# Antibody mutations against the ATP synthase epsilon subunit

The target is the epsilon subunit from the F1 sector of membrane-bound ATP synthase in Pseudomonadota.

Target sequence: MQPGSVTVLADTAIRGQDLDEARALEAKRKAEEHIKSSHGDVDYAQASAELAKAIAKLRVIELTKKAM

Starting Fv, with heavy (HC) and light (LC) chains each numbered sequentially: VH: QVQLVQSGAEVKKPGSSVKVSCKASGGTFDNFAIGWVRQAPGQGLEWVGSVITIFDEINYARKFQGRVTITADKSSNIAYMELTSLRFEDTAVYYCARLFIVGYSPSSGSIHYAMFVWGQGTTVTVSS VL: QSALTQPPSASGSPGQSVTISCTGTYNDDGFWDAISWYQQHAGKVPKLMIFEVSYRPSGVPDRFSGSKSGNTASLTVSGLQAEDEADYYCSSQTGDNGITVFGGGTKLTVL

Predicted complex (target, then binder):
């Protein structure tokens, strides 16, 4: 028998994690497109930094999935 | 502009050690990532290892495991590669290269790097 | 893990196209999606020509193109010029720890 508040919190946490993943994947996609259109080393460095941030988020999400 | 300047040529005896420096300038300091590649005379490119400070990661090619130490000083943007117990076959040009992250495969967790900027190379000669 | 295999040499006449292959037994699509190509003239430092299979860094002529199919990556040099005579290396990264592997290199001769 499930308490309603526990079910709602669990569902909310799952949806939050899916939204975080979707945002991180979109940030990854944008950074990858930026790298592909980059001109010069400074622009590549900026785009690579954007991608590194997205990767850091995705790695945390993947580690959380493995721990579950 | 990203530039990499390496320390000068070294002549070393077998059994000794060498430490090559690589100073990076013109880039983002919190994305300091340096790969090390060597090339023996008349031979191809060979991976030695890398330091990737944003992820606190250091990797070594299996061939060099136990003989190589790669470090980085983030405050000065200098990376170092030290190779110990030198042998005649360690005679090579040692390059550092600035690694940029260019892709990511979430399914495998693989980060894709490319070497956009190369240092001038450091010739290490191991001779008796 | 398997080495990347390249033909030791390739040749073509000015104006022709030459394709250099890079083949391995690694079945991970991530590995093949990360293929880069490097050019090295004799006595010079390597230069990145292609990253992520097919993308040219700024300043690389569009006569250099890359592709992949199955466990083979290819570099095509069209409109071959004398200055294209150099060694060419493919590379990628294995696993999630970022270890780079290089092909054995291909010496391209312009006849």
């Amino acid at each position: 028998m499930q308490p309603g508040s526990v079910t709602v919190l669990a569902d909310t946490a799952i949806r939050g994690q899916d939204l975080d993943e979707a945002r991180a994947l979109e940030a990854k996609r944008k950074a990858e497109e930026h790298i592909k259109s980059s001109h010069g080393d400074v622009d590549y460095a900026q785009a690579s930094a954007e991608l590194a941030k997205a990767i850091a988020k995705l790695r945390v999400i993947e580690l959380t999935k493995k721990a579950m | 502009q990203v530039q990499l300047v390496q320390s000068g040529a070294e002549v070393k005896k077998p059994g000794s050690s060498v430490k090559v420096s690589c100073k990076a300038s013109g880039g983002t300091f919190d994305n300091f990532a340096i790969g090390w590649v060597r090339q023996a005379p008349g031979q191809g490119l060979e991976w030695v290892g890398s330091v990737i400070t944003i992820f606190d990661e250091i990797n070594y090619a299996r061939k060099f495991q136990g003989r190589v130490t790669i470090t980085a000083d983030k405050s000065s943007n200098i990376a170092y590669m030290e190779l110990t117990s030198l042998r005649f076959e360690d005679t090579a040009v040692y390059y550092c290269a600035r690694l940029f992250i260019v892709g990511y495969s979430p399914s495998s967790g693989s980060i894709h790097y490319a070497m956009f900027v190369w240092g001038q190379g450091t010739t290490v000669t191991v001779s008796s | 893990q398997s080495a990347l295999t390249q033909p030791p040499s390739a040749s073509g006449s000015p104006g022709q196209s030459v394709t250099i292959s890079c083949t391995g037994t690694y079945n991970d699509d991530g590995f093949w999606d990360a293929i880069s190509w490097y050019q090295q003239h004799a006595g010079k430092v390597p230069k990145l020509m292609i990253f992520e299979v097919s993308y040219r860094p700024s300043g690389v002529p569009d006569r250099f193109s890359g592709s992949k199919s199955g466990n083979t990556a290819s570099l095509t040099v069209s409109g071959l010029q004398a200055e294209d005579e150099a060694d060419y290396y493919c590379s990628s990264q294995t696993g999630d720890n970022g270890i780079t592997v290089f092909g054995g290199g291909t010496k391209l001769t312009v006849l």

The structures and effects described here are all computed, with outcomes judged at the predicted interface and nothing measured.

## CDR-H2, CDR-H3 and the target's helices

Round 1 combines HC F55→W, G103→Q and F116→Y. F55 packs against target A52 and I55, G103 grazes target E32, L51 and I55, and F116 rests on target Y44. Predicted affinity falls sharply, so the starting Fv remains the working design. No reliable pose emerges. All three side chains grow, so crowding is plausible, but none can be singled out.

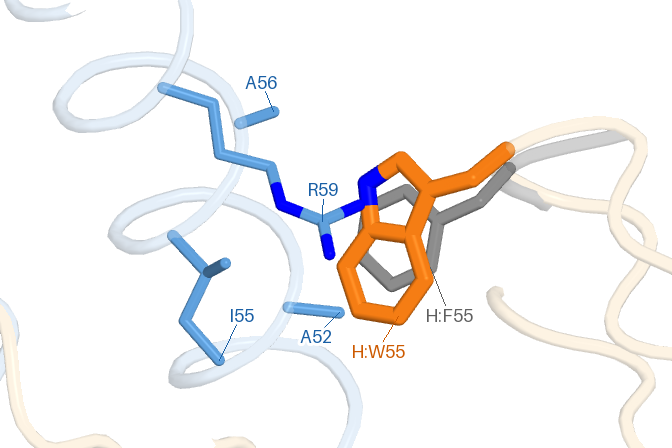
HC F55→W near target A52, I55, A56 and R59, with the old side chain gray, the new one orange and target residues blue. In every panel, a dashed line is a polar contact in that particular model; the text follows the consensus of the predictions, so the two can differ.

Round 2 tries HC F100→N and I101→L. F100 lies against target Y44, A45 and S48, while I101 has a backbone hydrogen bond to target S48 and packs on L51 and A52. The pair is predicted to strengthen binding and joins the working design. N100 only brushes Y44, but L101 packs across S48, L51, A52 and I55, and HC Y104 gains a backbone hydrogen bond to target K28. Leucine's reach may suit this largely nonpolar surface, though the two mutations share the credit.

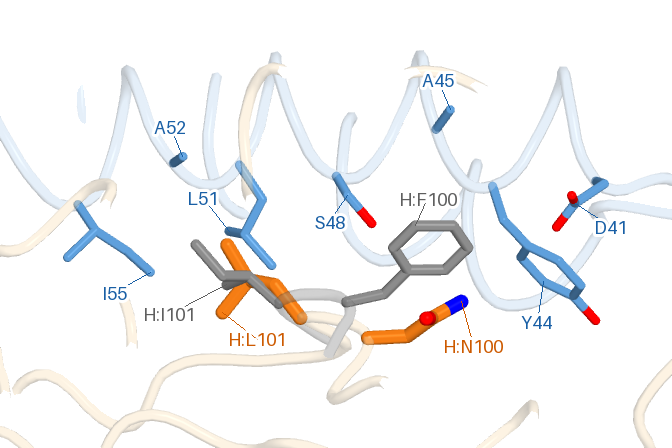
HC F100→N and I101→L beside target Y44, A45, S48, L51, A52 and I55.

In round 3, HC F55→N and F116→I accompany LC Y55→K. The original rings contact target A52 and I55, Y44, and K36, respectively. This set comes out far behind in the prediction and is dropped. There is no trustworthy pose to inspect, but stripping out aromatic packing and placing a lysine near K36 could both hurt.

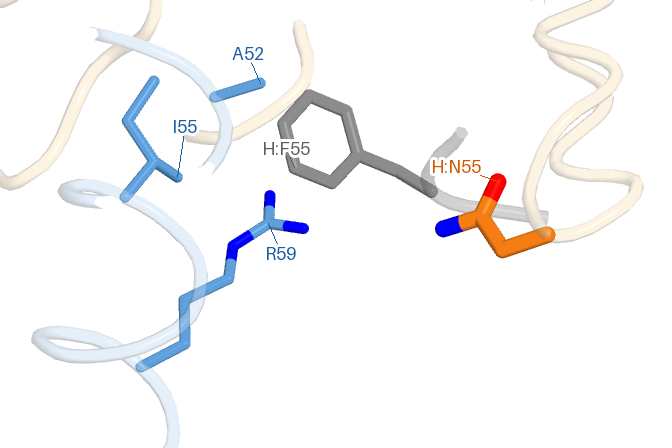
HC F55→N, overlaid on the earlier design's pose, near target A52, I55 and R59.

## The middle of CDR-H3 and its surroundings

Round 4 makes HC P106→D, replacing a proline that packs on target L25 and K28. The mutation is predicted to be deleterious and is not kept. D106 forms a salt bridge with K28, yet the proline's packing disappears, and HC Y104 loses its backbone hydrogen bond to K28 and its contact with target L58. An exposed charge pair probably cannot repay that loss of fit.

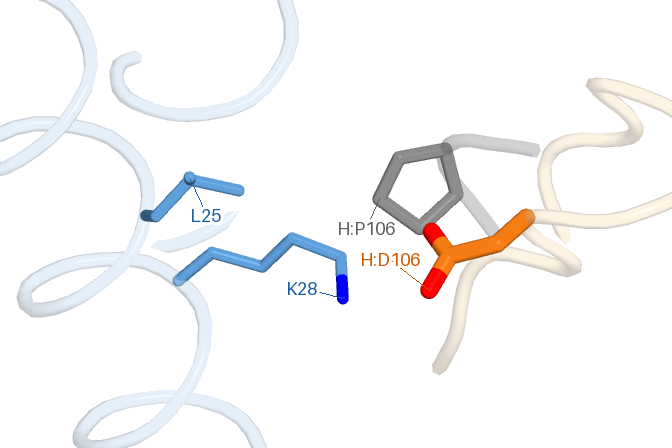
HC P106→D next to target L25 and K28.

Round 5 brings HC Y104→W together with LC F51→H and D96→E. Y104 makes backbone hydrogen bonds to target K28 and E32 and packs on K28, I55 and L58. F51 touches target I35, and D96 has no steady partner. Predicted binding weakens greatly, ruling out the set. Without a dependable pose, I can only suggest that tryptophan is too bulky or histidine too polar for its site.

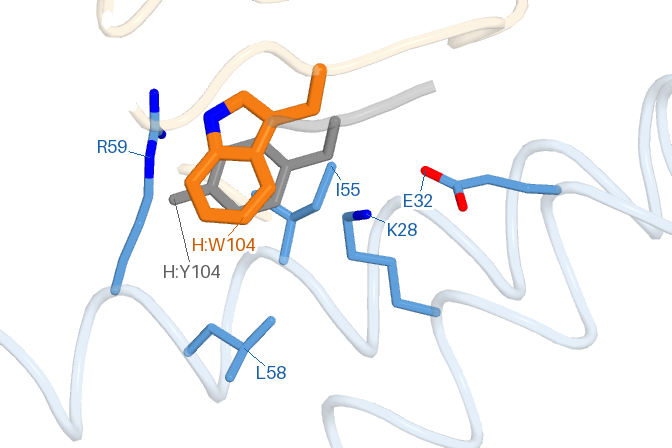
HC Y104→W among target K28, E32, I55, L58 and R59.

Round 6 pairs HC I54→A with the reversion L101→I. I54 skims target A52, and L101 covers target S48, L51, A52 and I55. Predicted affinity falls, and both originals stay. A54 still skims A52, while I101 regains its backbone bond to S48 but misses I55, and HC Y104 loses its backbone bonds to target K28 and E32. Isoleucine may seat the loop less well, although the smaller residue at 54 could contribute.

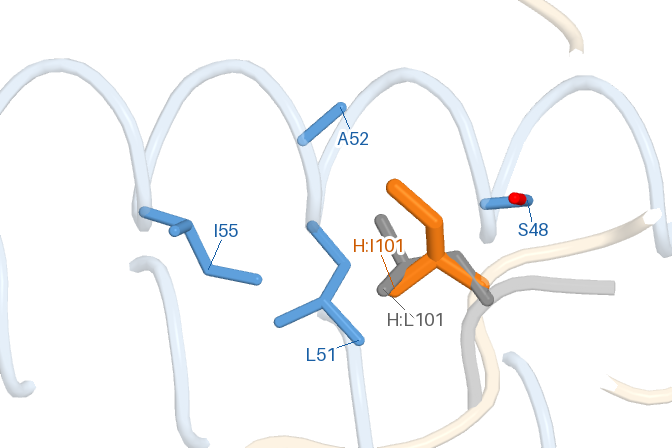
HC L101→I facing target S48, L51, A52 and I55.

For round 7, the mutations are HC G27→D, I54→L and P106→V. G27 has no regular contact, I54 grazes target A52, and P106 packs on target L25 and K28. The combination is predicted to be neutral and is not adopted. D27 stays clear of the target, L54 still grazes A52, and V106 keeps the K28 packing. Compared with aspartate, a compact nonpolar residue seems better tolerated at 106.

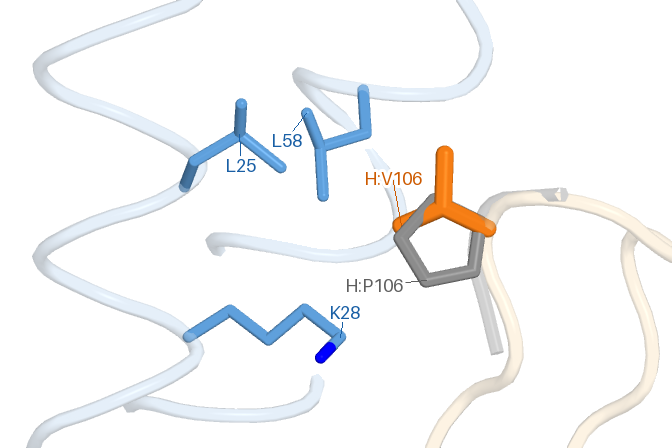
HC P106→V near target L25, K28 and L58.

Round 8 tests HC E57→W and Y104→F. E57 forms a salt bridge with target R59, and Y104 engages target K28, E32, I55 and L58. The pair is predicted to weaken binding severely and is discarded. F104 retains the tyrosine's contacts, whereas W57 hardly reaches R59. The broken salt bridge is the visible suspect, but the missing hydroxyl may matter too.

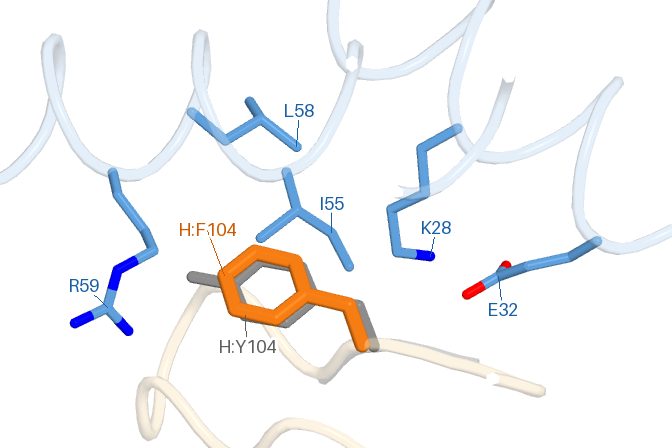
HC Y104→F surrounded by target K28, E32, I55, L58 and R59.

## CDR-H3 from its base outward

Round 9 is HC L99→G alone, at a position with no steady target contact. It is predicted to be beneficial and enters the working design. G99 barely meets target Y44, but HC N31 gains a backbone hydrogen bond to Y44, HC F32 packs against it, and HC I54 settles on target A52. HC L101 gives up its packing on target L51, A52 and I55. Removing the side chain probably lets the neighboring loops reseat.

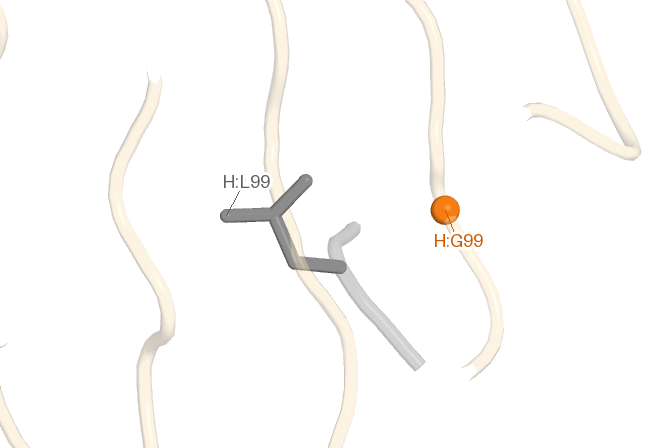
HC L99→G, with no target residue close enough to draw.

Round 10 introduces HC F32→D, L101→F and G103→D. F32 packs on target Y44, L101 now has a backbone hydrogen bond to it, and G103 lightly touches target E32 and L51. The variant lands far behind in the prediction and is set aside. F101 packs on target L51, A52 and I55, but D32 leaves Y44, and D103 sits close to the likewise negative E32. Repulsion and lost ring packing are both plausible costs.

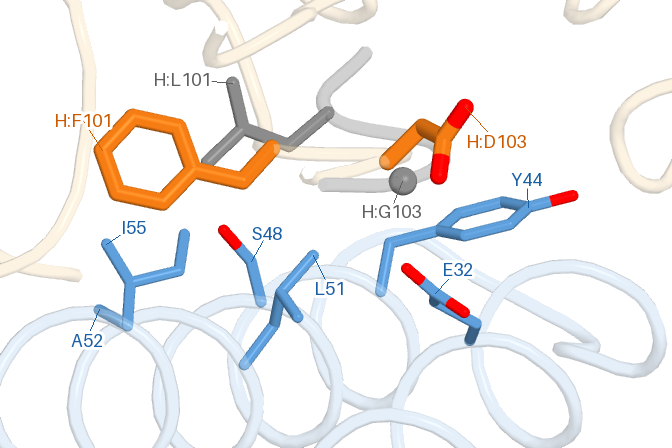
HC L101→F and G103→D near target E32, Y44, S48, L51, A52 and I55.

Round 11 changes HC S105→D, where the serine has no lasting target contact. Predicted affinity holds steady, so the serine stays. D105 finds no partner either, which probably explains the indifference, although HC Y104 picks up packing on target R59.

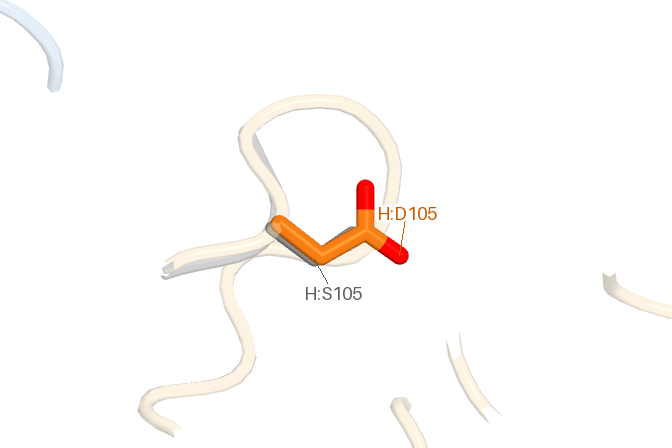
HC S105→D, with no target residue within drawing range.

Round 12 applies HC E57→Q and Y104→T, at the salt bridge to target R59 and the ring lying on target K28, I55 and L58. The pair is predicted to weaken binding and is not retained. The pose shifts, and Q57 only grazes R59. T104 hydrogen-bonds to target K28 and E32 but packs on I55 alone. Polar groups apparently do not replace the charge and the ring, though their separate costs are unknown.

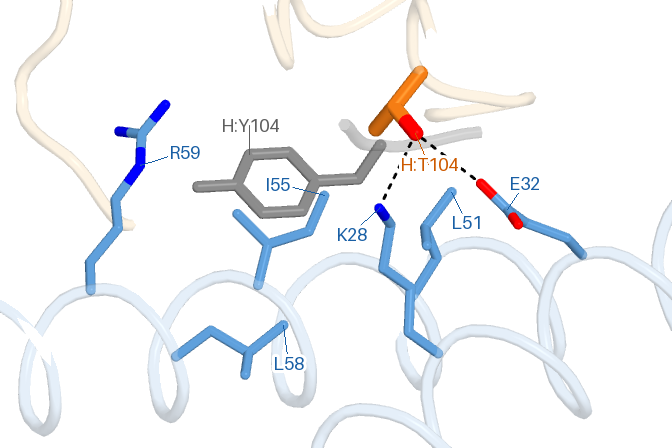
HC Y104→T near target K28, E32, I55, L58 and R59.

Round 13 groups HC F55→I, G99→Y and L101→H. F55 packs on target A52 and I55, G99 brushes target Y44, and L101 makes its backbone bond to Y44. Predicted affinity drops steeply, and the working design stands. The pose is too uncertain to read, but tyrosine may refill the space that glycine opened.

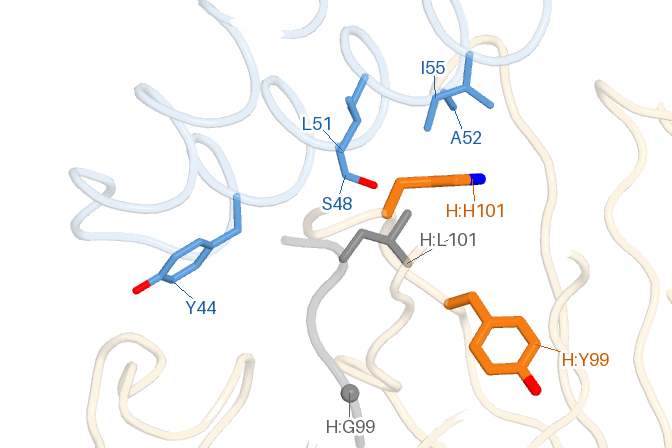
HC G99→Y and L101→H near target Y44, S48, L51, A52 and I55.

## The heavy-chain loops and CDR-L3

Round 14 couples HC L101→V with LC T94→I. L101 bonds to target Y44 through the backbone, and T94 has no consistent contact. The prediction puts this pair far behind, so neither is kept. In a shifted pose, V101 has a backbone bond to target S48 and packs on L51 and A52, while HC N31 and F32 lose Y44. As with isoleucine, branching near the backbone may be awkward at 101, but I94 could act indirectly despite making no contact.

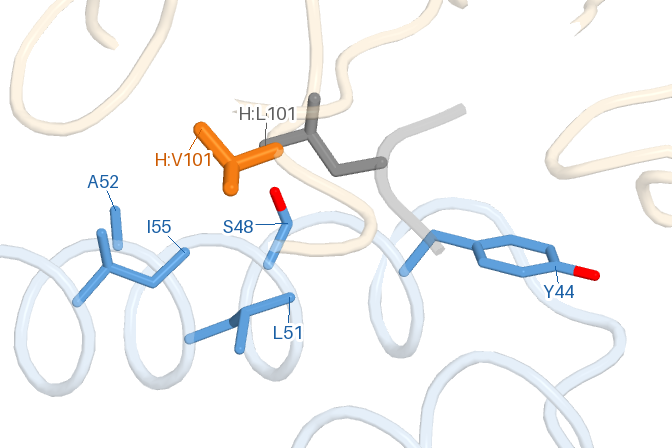
HC L101→V beside target Y44, S48, L51, A52 and I55.

Round 15 makes LC D96→I at another position without a stable target contact. The mutation is predicted to be neutral and is left out. I96 also stays off the target, which likely explains why such different chemistry is tolerated.

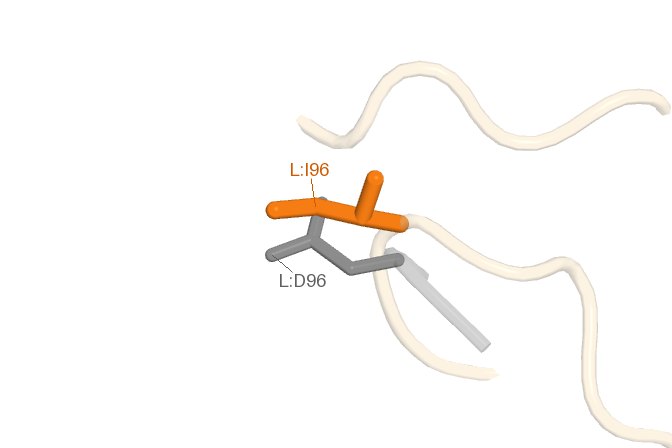
LC D96→I, with no target residue near enough to show.

Round 16 takes HC Y104→F by itself. The tyrosine packs on target K28, I55 and L58, with backbone bonds to K28 and E32. Predicted affinity falls, so tyrosine stays. F104 keeps all those contacts, leaving the loss unexplained by them. The hydroxyl evidently contributes, and its removal may account for part of round 8.

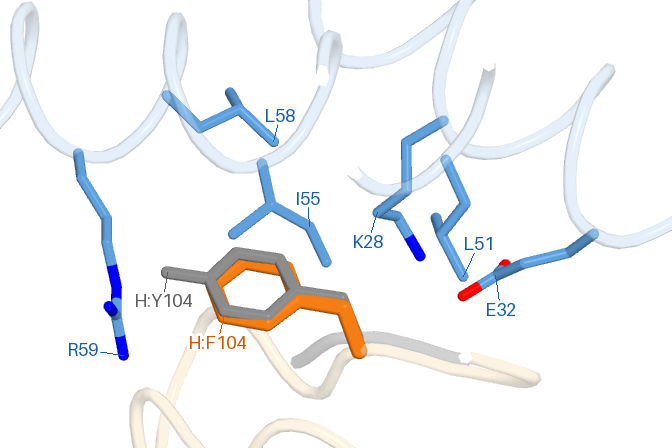
HC Y104→F among target K28, E32, L51, I55, L58 and R59.

Round 17 combines HC D30→N, F32→H and H112→Y. Only F32 has a steady contact, with target Y44. Predicted affinity rises, and all three join the working design. H32 packs on target A45, while N30 and Y112 stay off the target. HC N31 trades its backbone bond to Y44 for one to target S48 and packs on A49 and A52. CDR-H1 seems to fit the helix better, though no single mutation can be credited.

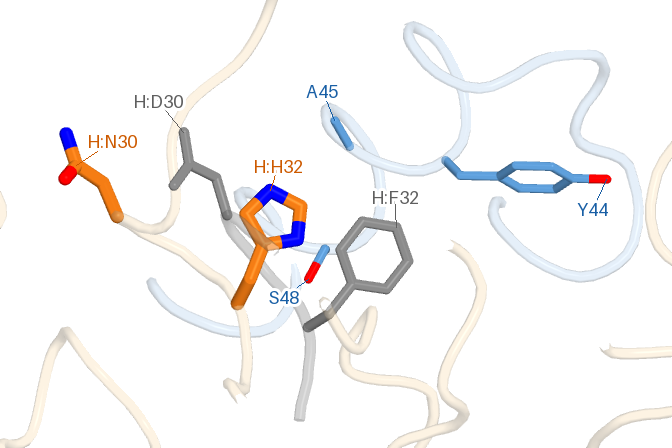
HC D30→N and F32→H near target Y44, A45 and S48.

## What this target wants from a binder

The best design carries HC D30→N, F32→H, L99→G, F100→N, I101→L and H112→Y, and is predicted to bind far better than the starting Fv.

Final sequence: VH: QVQLVQSGAEVKKPGSSVKVSCKASGGTFNNHAIGWVRQAPGQGLEWVGSVITIFDEINYARKFQGRVTITADKSSNIAYMELTSLRFEDTAVYYCARGNLVGYSPSSGSIYYAMFVWGQGTTVTVSS VL: QSALTQPPSASGSPGQSVTISCTGTYNDDGFWDAISWYQQHAGKVPKLMIFEVSYRPSGVPDRFSGSKSGNTASLTVSGLQAEDEADYYCSSQTGDNGITVFGGGTKLTVL

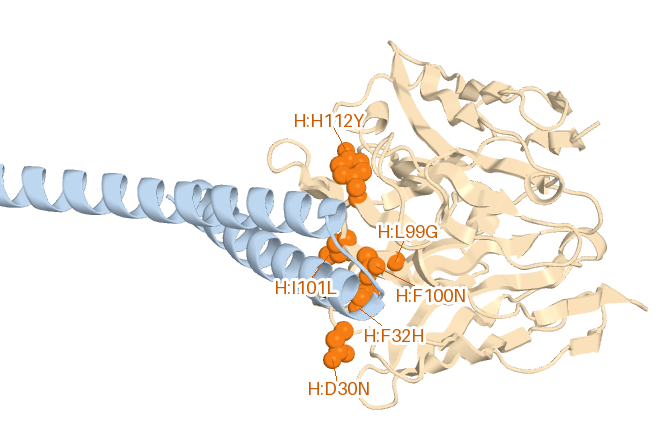
The final complex, with the target pale blue, the binder pale orange and side chains that differ from the start as orange spheres.

The predictions favor tyrosine at HC 104, packing on target K28, I55, L58 and R59. In the confidently modelled final interface it also hydrogen-bonds to target E62, a possible role for its hydroxyl. They favor glycine at HC 99, leucine at 101 against target L51 and A52, and a compact nonpolar residue at 106 against target K28. The modest polar side chains HC N31, H32 and N100 fit along target Y44 to A52.

On evidence from combined mutations only, the predictions also favor keeping HC E57 opposite target R59, and the rings of HC F55 on target I55, HC F116 on target Y44, LC F51 on target I35 and LC Y55 on target K36. They argue against a negative charge beside target E32, bulk at HC 99, isoleucine or valine at HC 101, and sacrificing packing at HC 106 for a salt bridge.